Interface edits to a minibinder designed against a Thermococcus Roadblock/LAMTOR2 protein

The starting design is a 69-residue helical minibinder that lays its second helix across a Roadblock/LAMTOR2 domain-containing protein from Thermococcus. Every structure and binding effect described here is calculated, and none has been measured.

Target sequence: MFENVIADLLRVDGVKGVAIVSKDGLLIEGQASDRTIDVESVAAMVATIYGTALNVSNEVFHEEAVDMVTLESPKGKIITVEAGENAVLTVLTDPKVNLGLVRIYLKRNAQKVASML

Starting design: SMSEAEKEAAQAKINALKAGVLAKVAKYKALLAKTKSDKKREEIKKILHQLAYEFVQLQNMLSKVERAQ

Computed backbone of the complex, before any changes:
Amino acid sequence: MFENVIADLLRVDGVKGVAIVSKDGLLIEGQASDRTIDVESVAAMVATIYGTALNVSNEVFHEEAVDMVTLESPKGKIITVEAGENAVLTVLTDPKVNLGLVRIYLKRNAQKVASML
Amino acid sequence: SMSEAEKEAAQAKINALKAGVLAKVAKYKALLAKTKSDKKREEIKKILHQLAYEFVQLQNMLSKVERAQ
Repeated sequence: MFENVIADLLRVDGVKGVAIVSKDGLLIEGQASDRTIDVESVAAMVATIYGTALNVSNEVFHEEAVDMVTLESPKGKIITVEAGENAVLTVLTDPKVNLGLVRIYLKRNAQKVASML
Repeated sequence: SMSEAEKEAAQAKINALKAGVLAKVAKYKALLAKTKSDKKREEIKKILHQLAYEFVQLQNMLSKVERAQ
């Protein structure tokens, strides 16, 4: 069902994982190149981060949505976008990734995910 | 368009369905925690992923009802 979304994102250079997650933290679908990555645990934690970001956006910017959340670490990045009203699409990447390209692929695939939900 | 009473009835029904899905999620998460076989763990994960999909479908339905005029 979401196989094309997962494959499309994993083909982007530097993308190591993809997850489609409910805003409540339930993993709908996900895959990581490194099998030691616990995609279920990542999903739950990403939903918590996104929920907090939404609260901040509401408080500071008076917005009911968050466009994108980026966590940057020396070992990699976690980038999450809204995928319809009740889900998010997230990628795990290497530290040196083309963020412009990743953003384009994320936004395009988030629209696909929203249409499937 | 929906009356206020119709909206409330639909919301109650959808919320009951959501509660049922979450109960199944809890059941299968507990089963996963006790399961060591790789094959059985993957089967349980597939069930959990399908339940997550169903939950979001119900959330989307609820959102549509809340916006109905």

In the middle of the helix, binder residues Ala52, Tyr53, Phe55 and Val56 cover a largely hydrophobic patch that includes target Met1, Phe2, Leu26, Ile28 and Leu117. Polar contacts flank this patch. At one end, binder His49 hydrogen-bonds to target Glu40. At the other, binder Gln59, Asn60, Ser63 and Arg67 meet the target loops bearing Asp24, Glu85 and Asn86. Each mutant is made from and compared with the best design so far, called the reference, which is initially the starting design.

The mutant Lys45Tyr + His49Tyr is predicted to be severely damaging. In the reference, binder Lys45 only grazes target Glu40, whereas His49 bonds to that carboxylate and rests against target Leu27 and Ile28. The mutant cannot be placed reliably on the target, so its contacts are unknown. Tyrosine may fit poorly where the smaller histidine sits, but the two edits cannot be judged separately.

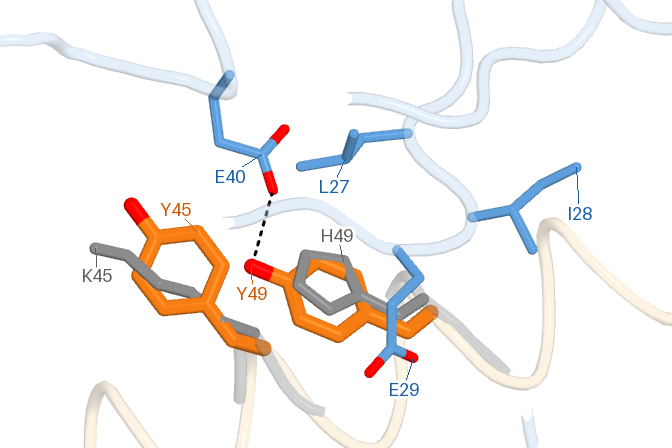
His49Tyr and Lys45Tyr near target Leu27, Ile28, Glu29 and Glu40, with old side chains in gray, new ones in orange and target residues in blue. In every panel, a dashed line is a polar contact in that particular model; the discussion ignores those that don't recur across predictions.

Lys29Asn + Leu48Lys is predicted to be tolerated, leaving binding about the same, and is not carried forward. Asn29, in the binder's first helix, loses the lysine's marginal contact with target Leu26. Lys48 exchanges the leucine's faint contact with target Leu27 for a salt bridge to Glu40. An exposed ion pair often gains little over the same charges in water, which may be why no net benefit appears.

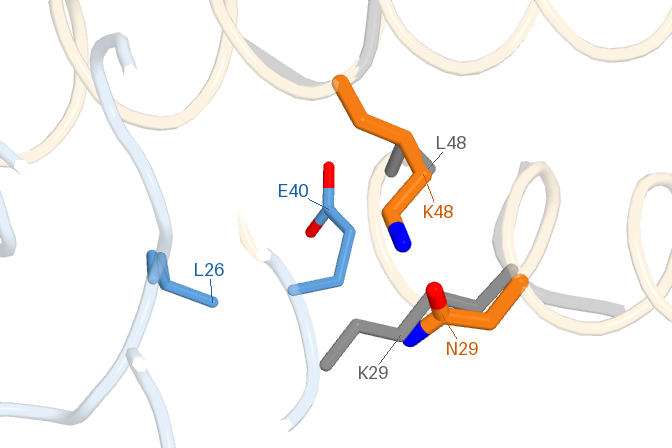
Leu48Lys and Lys29Asn with target Leu26 and Glu40.

Val25Ser + Tyr53Leu + Gln59Met is predicted to impair binding greatly. Binder Tyr53 spans target Met1, Phe2, Ile28 and Leu117 and hydrogen-bonds to the Met116 backbone, while the shorter leucine reaches only Phe2 and Ile28. Met59 stays against target Asn86 but lacks the hydrogen bonds that Gln59 makes with Asp24 and Asn86. Ser25 gives up a slight contact with target Leu26. The combined loss of nonpolar coverage and polar bonding is the likely cause.

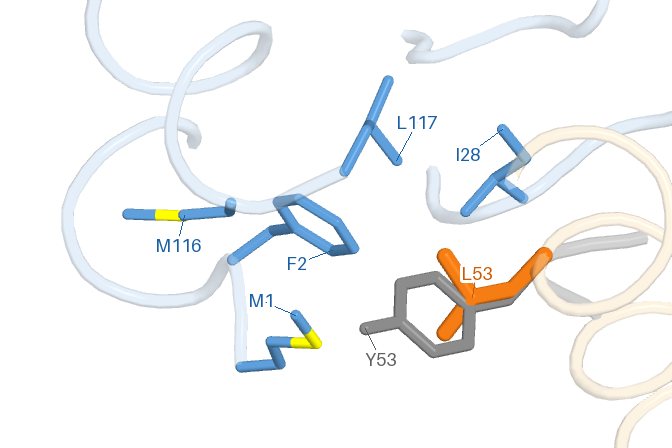
Tyr53Leu with target Met1, Phe2, Ile28, Met116 and Leu117.

For Lys29Trp + Asn60Tyr, the prediction is a large impairment of binding. Binder Lys29 lies at the fringe, near target Leu26, while Asn60 hydrogen-bonds to target Asn86 and the Leu117 backbone. No dependable bound arrangement emerges for the mutant. The bulky rings may be hard to accommodate, although neither can be singled out.

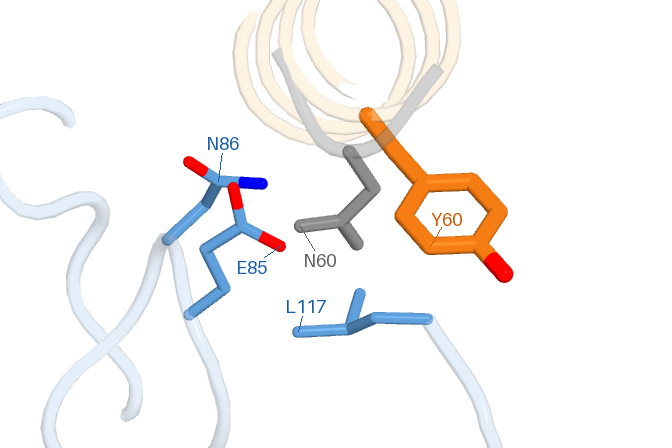
Asn60Tyr with target Glu85, Asn86 and Leu117.

Val56Met + Gln57Trp + Asn60Gln is predicted to be highly damaging. Binder Val56 nestles among target Ser22, Ile28, Asn86 and Leu117, Gln57 brushes Met116 and Leu117, and Asn60 supplies the hydrogen bonds just described. All three edits enlarge side chains facing the target's C-terminus, so crowding is plausible, but the modelled complex is too uncertain to show it.

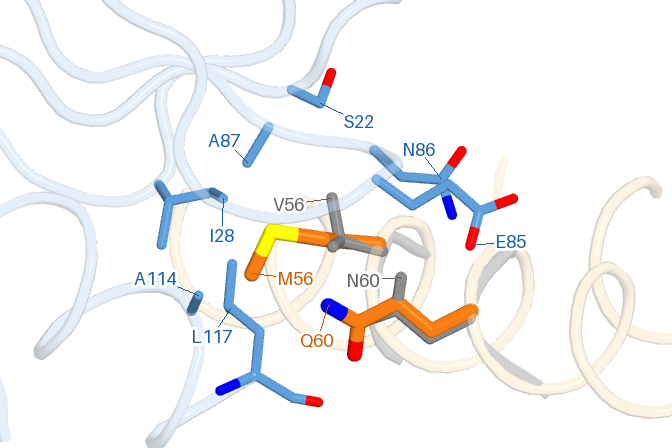
Val56Met and Asn60Gln, laid onto the reference's pose, with target Ser22, Ile28, Asn86 and Leu117.

Binding is predicted to be sharply impaired in Val25Ser + His49Asp + Phe55Met. The mutant has no trustworthy placement, so any explanation rests on the old contacts. Asp49 would put a negative charge beside target Glu40, the histidine's hydrogen-bond partner. The other edits remove the binder ring lying against target Asp24 and Leu26 and the valine at the edge of Leu26. Repulsion and poorer coverage could both contribute.

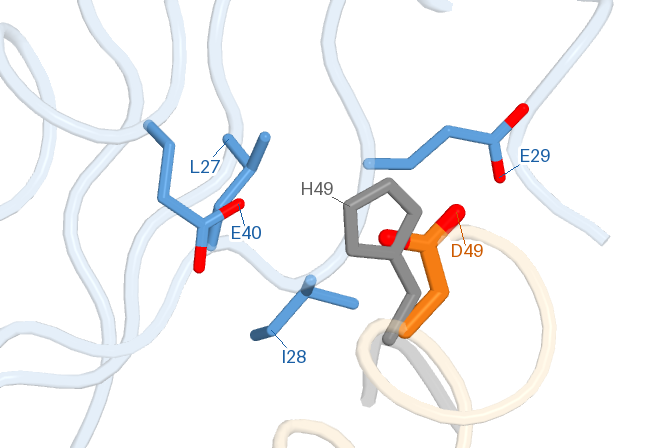
His49Asp with target Leu27, Ile28, Glu29 and Glu40.

Val25Asn + His49Phe + Arg67Leu is predicted to be strongly damaging. Phenylalanine keeps a ring at binder position 49 but cannot reproduce the hydrogen bond to target Glu40, and leucine cannot replace the salt bridge from Arg67 to target Glu85. Asn25 also brings a polar group near target Leu26. The new binding mode is unresolved, but removing polar anchors from both ends of the interface is a reasonable explanation.

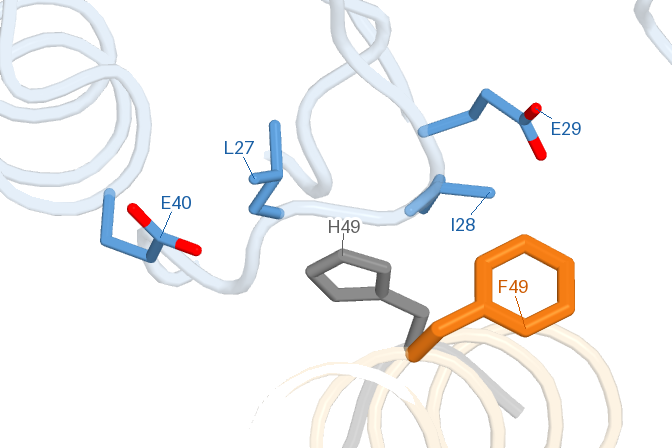
His49Phe with target Leu27, Ile28, Glu29 and Glu40.

The combination His49Tyr + Tyr53Met + Gln59Tyr is predicted to impair binding severely. It replaces binder residues that hydrogen-bond all along the site: His49 to target Glu40, Tyr53 to the Met116 backbone, and Gln59 to Asp24 and Asn86. With no credible complex to inspect, the loss cannot be apportioned among them.

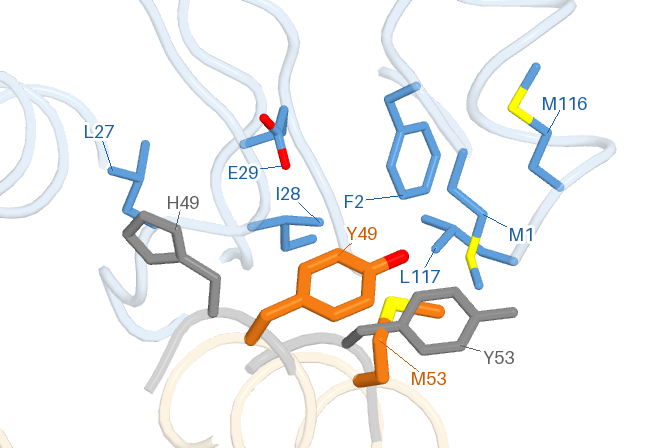
Tyr53Met and His49Tyr with target Met1, Phe2, Leu27, Ile28, Met116 and Leu117.

Gln11Met + Phe55His + Ser63Asp is predicted to be advantageous, and all three edits enter the reference. Where Phe55 leans on target Asp24 and Leu26, His55 hydrogen-bonds to Asp24, and a polar ring may suit this border between acidic and nonpolar surface. Asp63 keeps the serine's bond to target Asn86 but loses the one to Glu85, and it sets a like charge near that glutamate, so its contacts do not explain the gain. Binder position 11 makes no lasting contact before or after. Elsewhere, binder Val25 settles onto target Leu26, and Val56 parts from Ile28. No single edit can be credited.

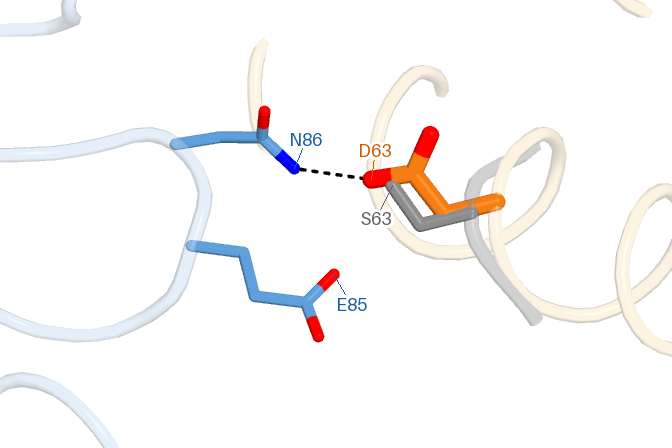
Ser63Asp with target Glu85 and Asn86.

His49Arg + Asn60Val is predicted to improve binding, and this mutant becomes the reference. Histidine contacts target Leu27, Ile28 and Glu40. The arginine lies along Ile28 and Glu29, forms salt bridges with Glu29 and Glu40, and hydrogen-bonds to the Gly30 backbone. A long chain ending in a positive group appears well matched to this acidic edge, although its effect is not separated from that of Val60. The valine gives up the asparagine's bond to target Asn86 and only skims Asn86 and Leu117. Meanwhile, binder Lys45 closes on target Glu40, His55 trades its hydrogen bond for packing against Asp24 and Leu26, and Tyr53 loses its bond to the Met116 backbone.

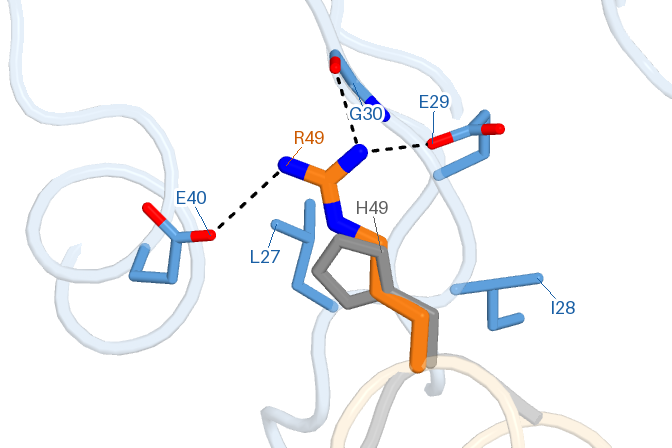
His49Arg with target Leu27, Ile28, Glu29, Gly30 and Glu40.

Ala52Leu + Tyr53Ile + Gln59His is predicted to be very damaging. In the reference, the methyl group of binder Ala52 meets target Leu26 and Ile28, Tyr53 covers Met1, Phe2 and Leu117, and Gln59 rests on Asn86. The mutant's position on the target is uncertain. Leucine may prop the helix away where alanine allows a close approach, and isoleucine probably lacks the reach of tyrosine.

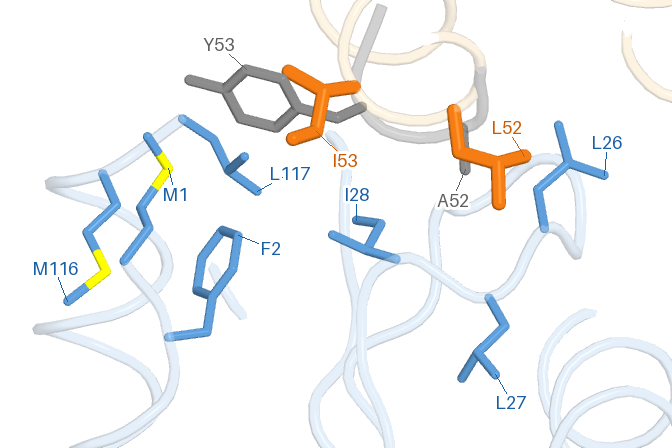
Ala52Leu and Tyr53Ile with target Met1, Phe2, Leu26, Ile28 and Leu117.

With Val56Ile + Gln57Gly, binding is predicted to be heavily impaired. Binder Val56 contacts target Ser22, Ile28 and Leu117, whereas isoleucine contacts Asn86 and Leu117, leaving the strand residues behind. Gly57 loses the glutamine's light contact with target Met116 and Leu117, and binder Lys45 disengages from Glu40. The extra carbon may spoil a snug fit, and glycine, a poor helix former, may loosen the binding helix.

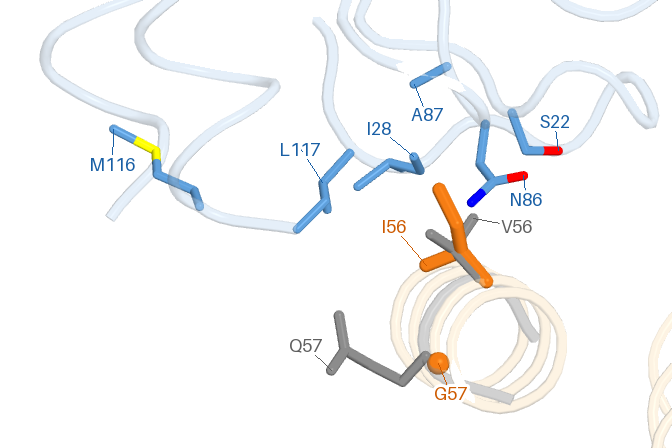
Val56Ile and Gln57Gly with target Ser22, Ile28, Asn86, Met116 and Leu117.

Leu48Pro + Gln59Arg is predicted to impair binding by a wide margin. The contacts explain little: binder position 48 still grazes target Leu27, and position 59 still rests on Asn86, although binder Asp63 loses its hydrogen bond to Asn86. Proline has no backbone NH to continue helical hydrogen bonding, so strain immediately beside Arg49 is a possible cause.

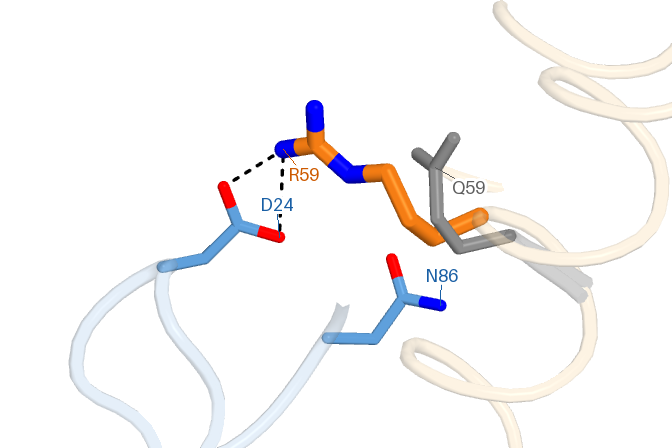
Gln59Arg with target Asp24 and Asn86.

The mutant Val25Arg + Lys45Gly is predicted to be severely damaging. Binder Val25 lies against target Leu26 in the reference, and Lys45 against Glu40. The mutant yields no reliable complex. A long, charged side chain may be ill suited to covering Leu26, while glycine removes the side chain facing Glu40 and could weaken the helix.

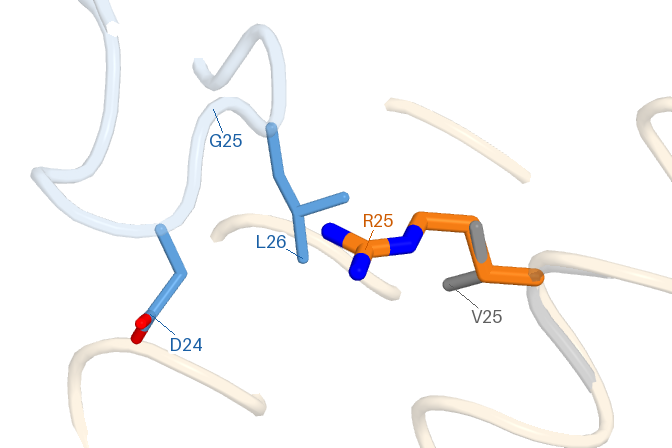
Val25Arg, laid onto the reference's pose, with target Asp24, Gly25 and Leu26.

Gln59Glu + Val60Ala is predicted to impair binding greatly. Glu59 loses the glutamine's contact with target Asn86 and places a negative charge close to Asp24. Ala60 keeps only a glancing contact with Asn86 and no longer reaches Leu117, while binder Tyr53 gains contact with target Ile28. Because glutamate and glutamine have nearly the same shape, repulsion is a likely contributor, though the alanine may share responsibility.

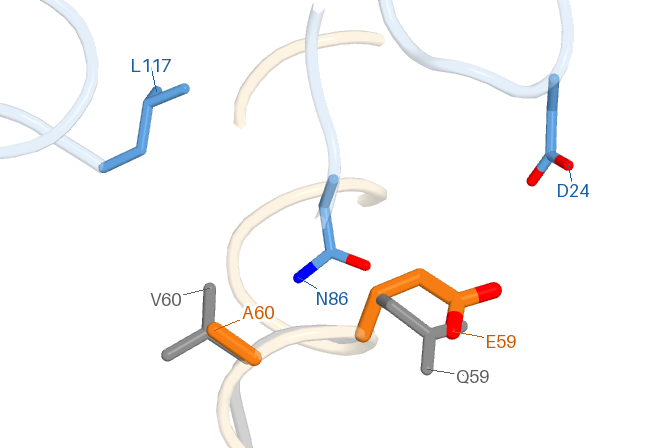
Gln59Glu and Val60Ala with target Asp24, Asn86 and Leu117.

Arg49His + His55Tyr is predicted to be damaging. The restored His49 resumes its contacts with target Leu27, Ile28 and Glu40, without the arginine's salt bridges or its bond to the Gly30 backbone. Tyr55 retains the packing against target Asp24 and Leu26 and adds a hydrogen bond to Asp24, and binder Tyr53 gains contact with Ile28. Since the visible losses fall at position 49, the result suggests that arginine is valuable there, without isolating it.

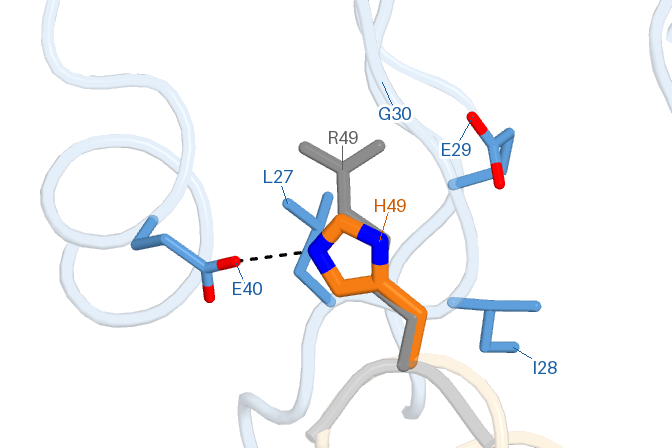
Arg49His with target Leu27, Ile28, Glu29, Gly30 and Glu40.

Leu48Tyr + Ala52Ile is predicted to be highly damaging. In the reference, binder Leu48 only skirts target Leu27, while Ala52 sits directly on Leu26 and Ile28. The mutant cannot be positioned with confidence, but as with leucine at position 52, a larger side chain may keep the helix from seating. The tyrosine could also contribute.

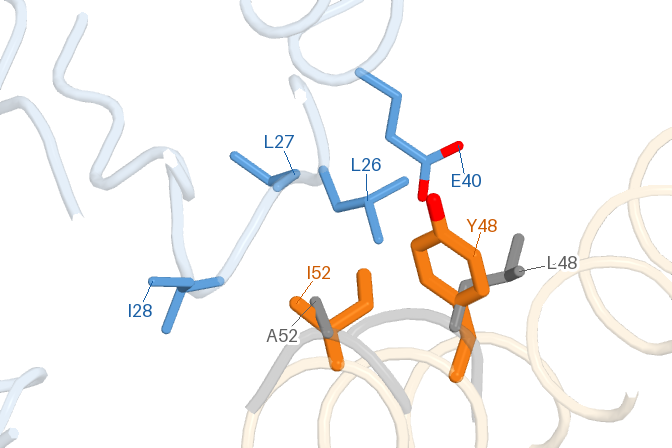
Ala52Ile and Leu48Tyr with target Leu26, Leu27, Ile28 and Glu40.

In Tyr53Leu + Val56Ile + Val60Gln, binding is predicted to be impaired. Leu53 keeps contact with target Phe2 but not with Met1 or Leu117, Ile56 exchanges Ile28 for Asn86, and Gln60 remains as peripheral as the valine. Binder Leu22 gains contact with target Leu26, but Lys45 leaves Glu40, and Arg49 loses its links to Glu40 and the Gly30 backbone. Reshaping the middle of the interface seems to unsettle the charged end as well.

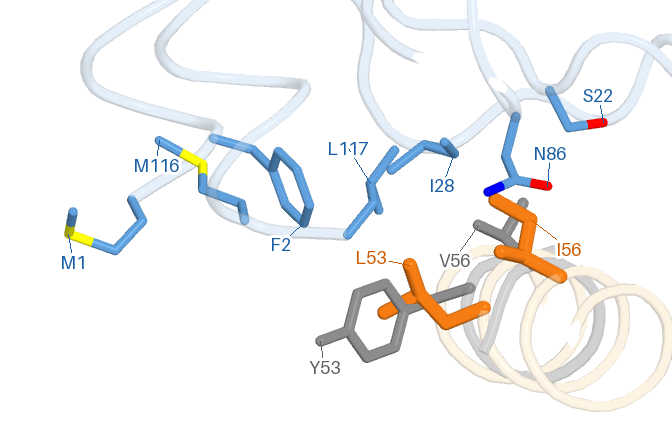
Val56Ile and Tyr53Leu with target Met1, Phe2, Ser22, Ile28, Asn86 and Leu117.

The best design overall carries Gln11Met + His49Arg + Phe55His + Asn60Val + Ser63Asp. It is predicted to bind better than the starting design, and its interface is modelled with confidence.

Final design: SMSEAEKEAAMAKINALKAGVLAKVAKYKALLAKTKSDKKREEIKKILRQLAYEHVQLQVMLDKVERAQ

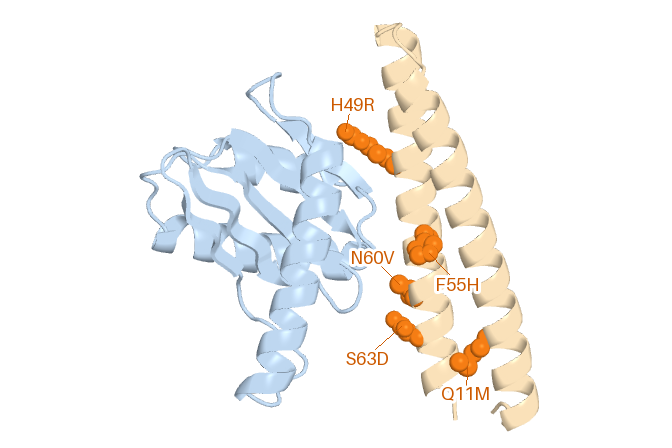
The final complex, with the target in pale blue, the binder in pale orange and the side chains that differ from the start as orange spheres.

Because every mutant combines edits, preferences at single positions are inferences. The predictions favor a closely fitted hydrophobic center on the binder: a small Ala52 over target Leu26 and Ile28, a broad aromatic Tyr53 across Met1, Phe2 and Leu117, and a compact Val56 among Ser22, Ile28 and Leu117, with nonpolar Val25 helping to cover Leu26. Around this center they favor positive or polar groups facing the target's acidic rim. Binder Arg49 reaches target Glu29, Glu40 and the Gly30 backbone, with Lys45 alongside, while His55 lies by Asp24 and Leu26, neutral Gln59 by Asn86, and Arg67 by Glu85. Aspartate is accommodated at binder position 63, where it bonds to Asn86, and position 60 need not form a hydrogen bond. The predictions disfavor extra bulk at binder positions 52 and 56, aliphatic replacements for Tyr53, acidic or large aromatic residues at 49 and 59, and glycine or proline within the binding helix.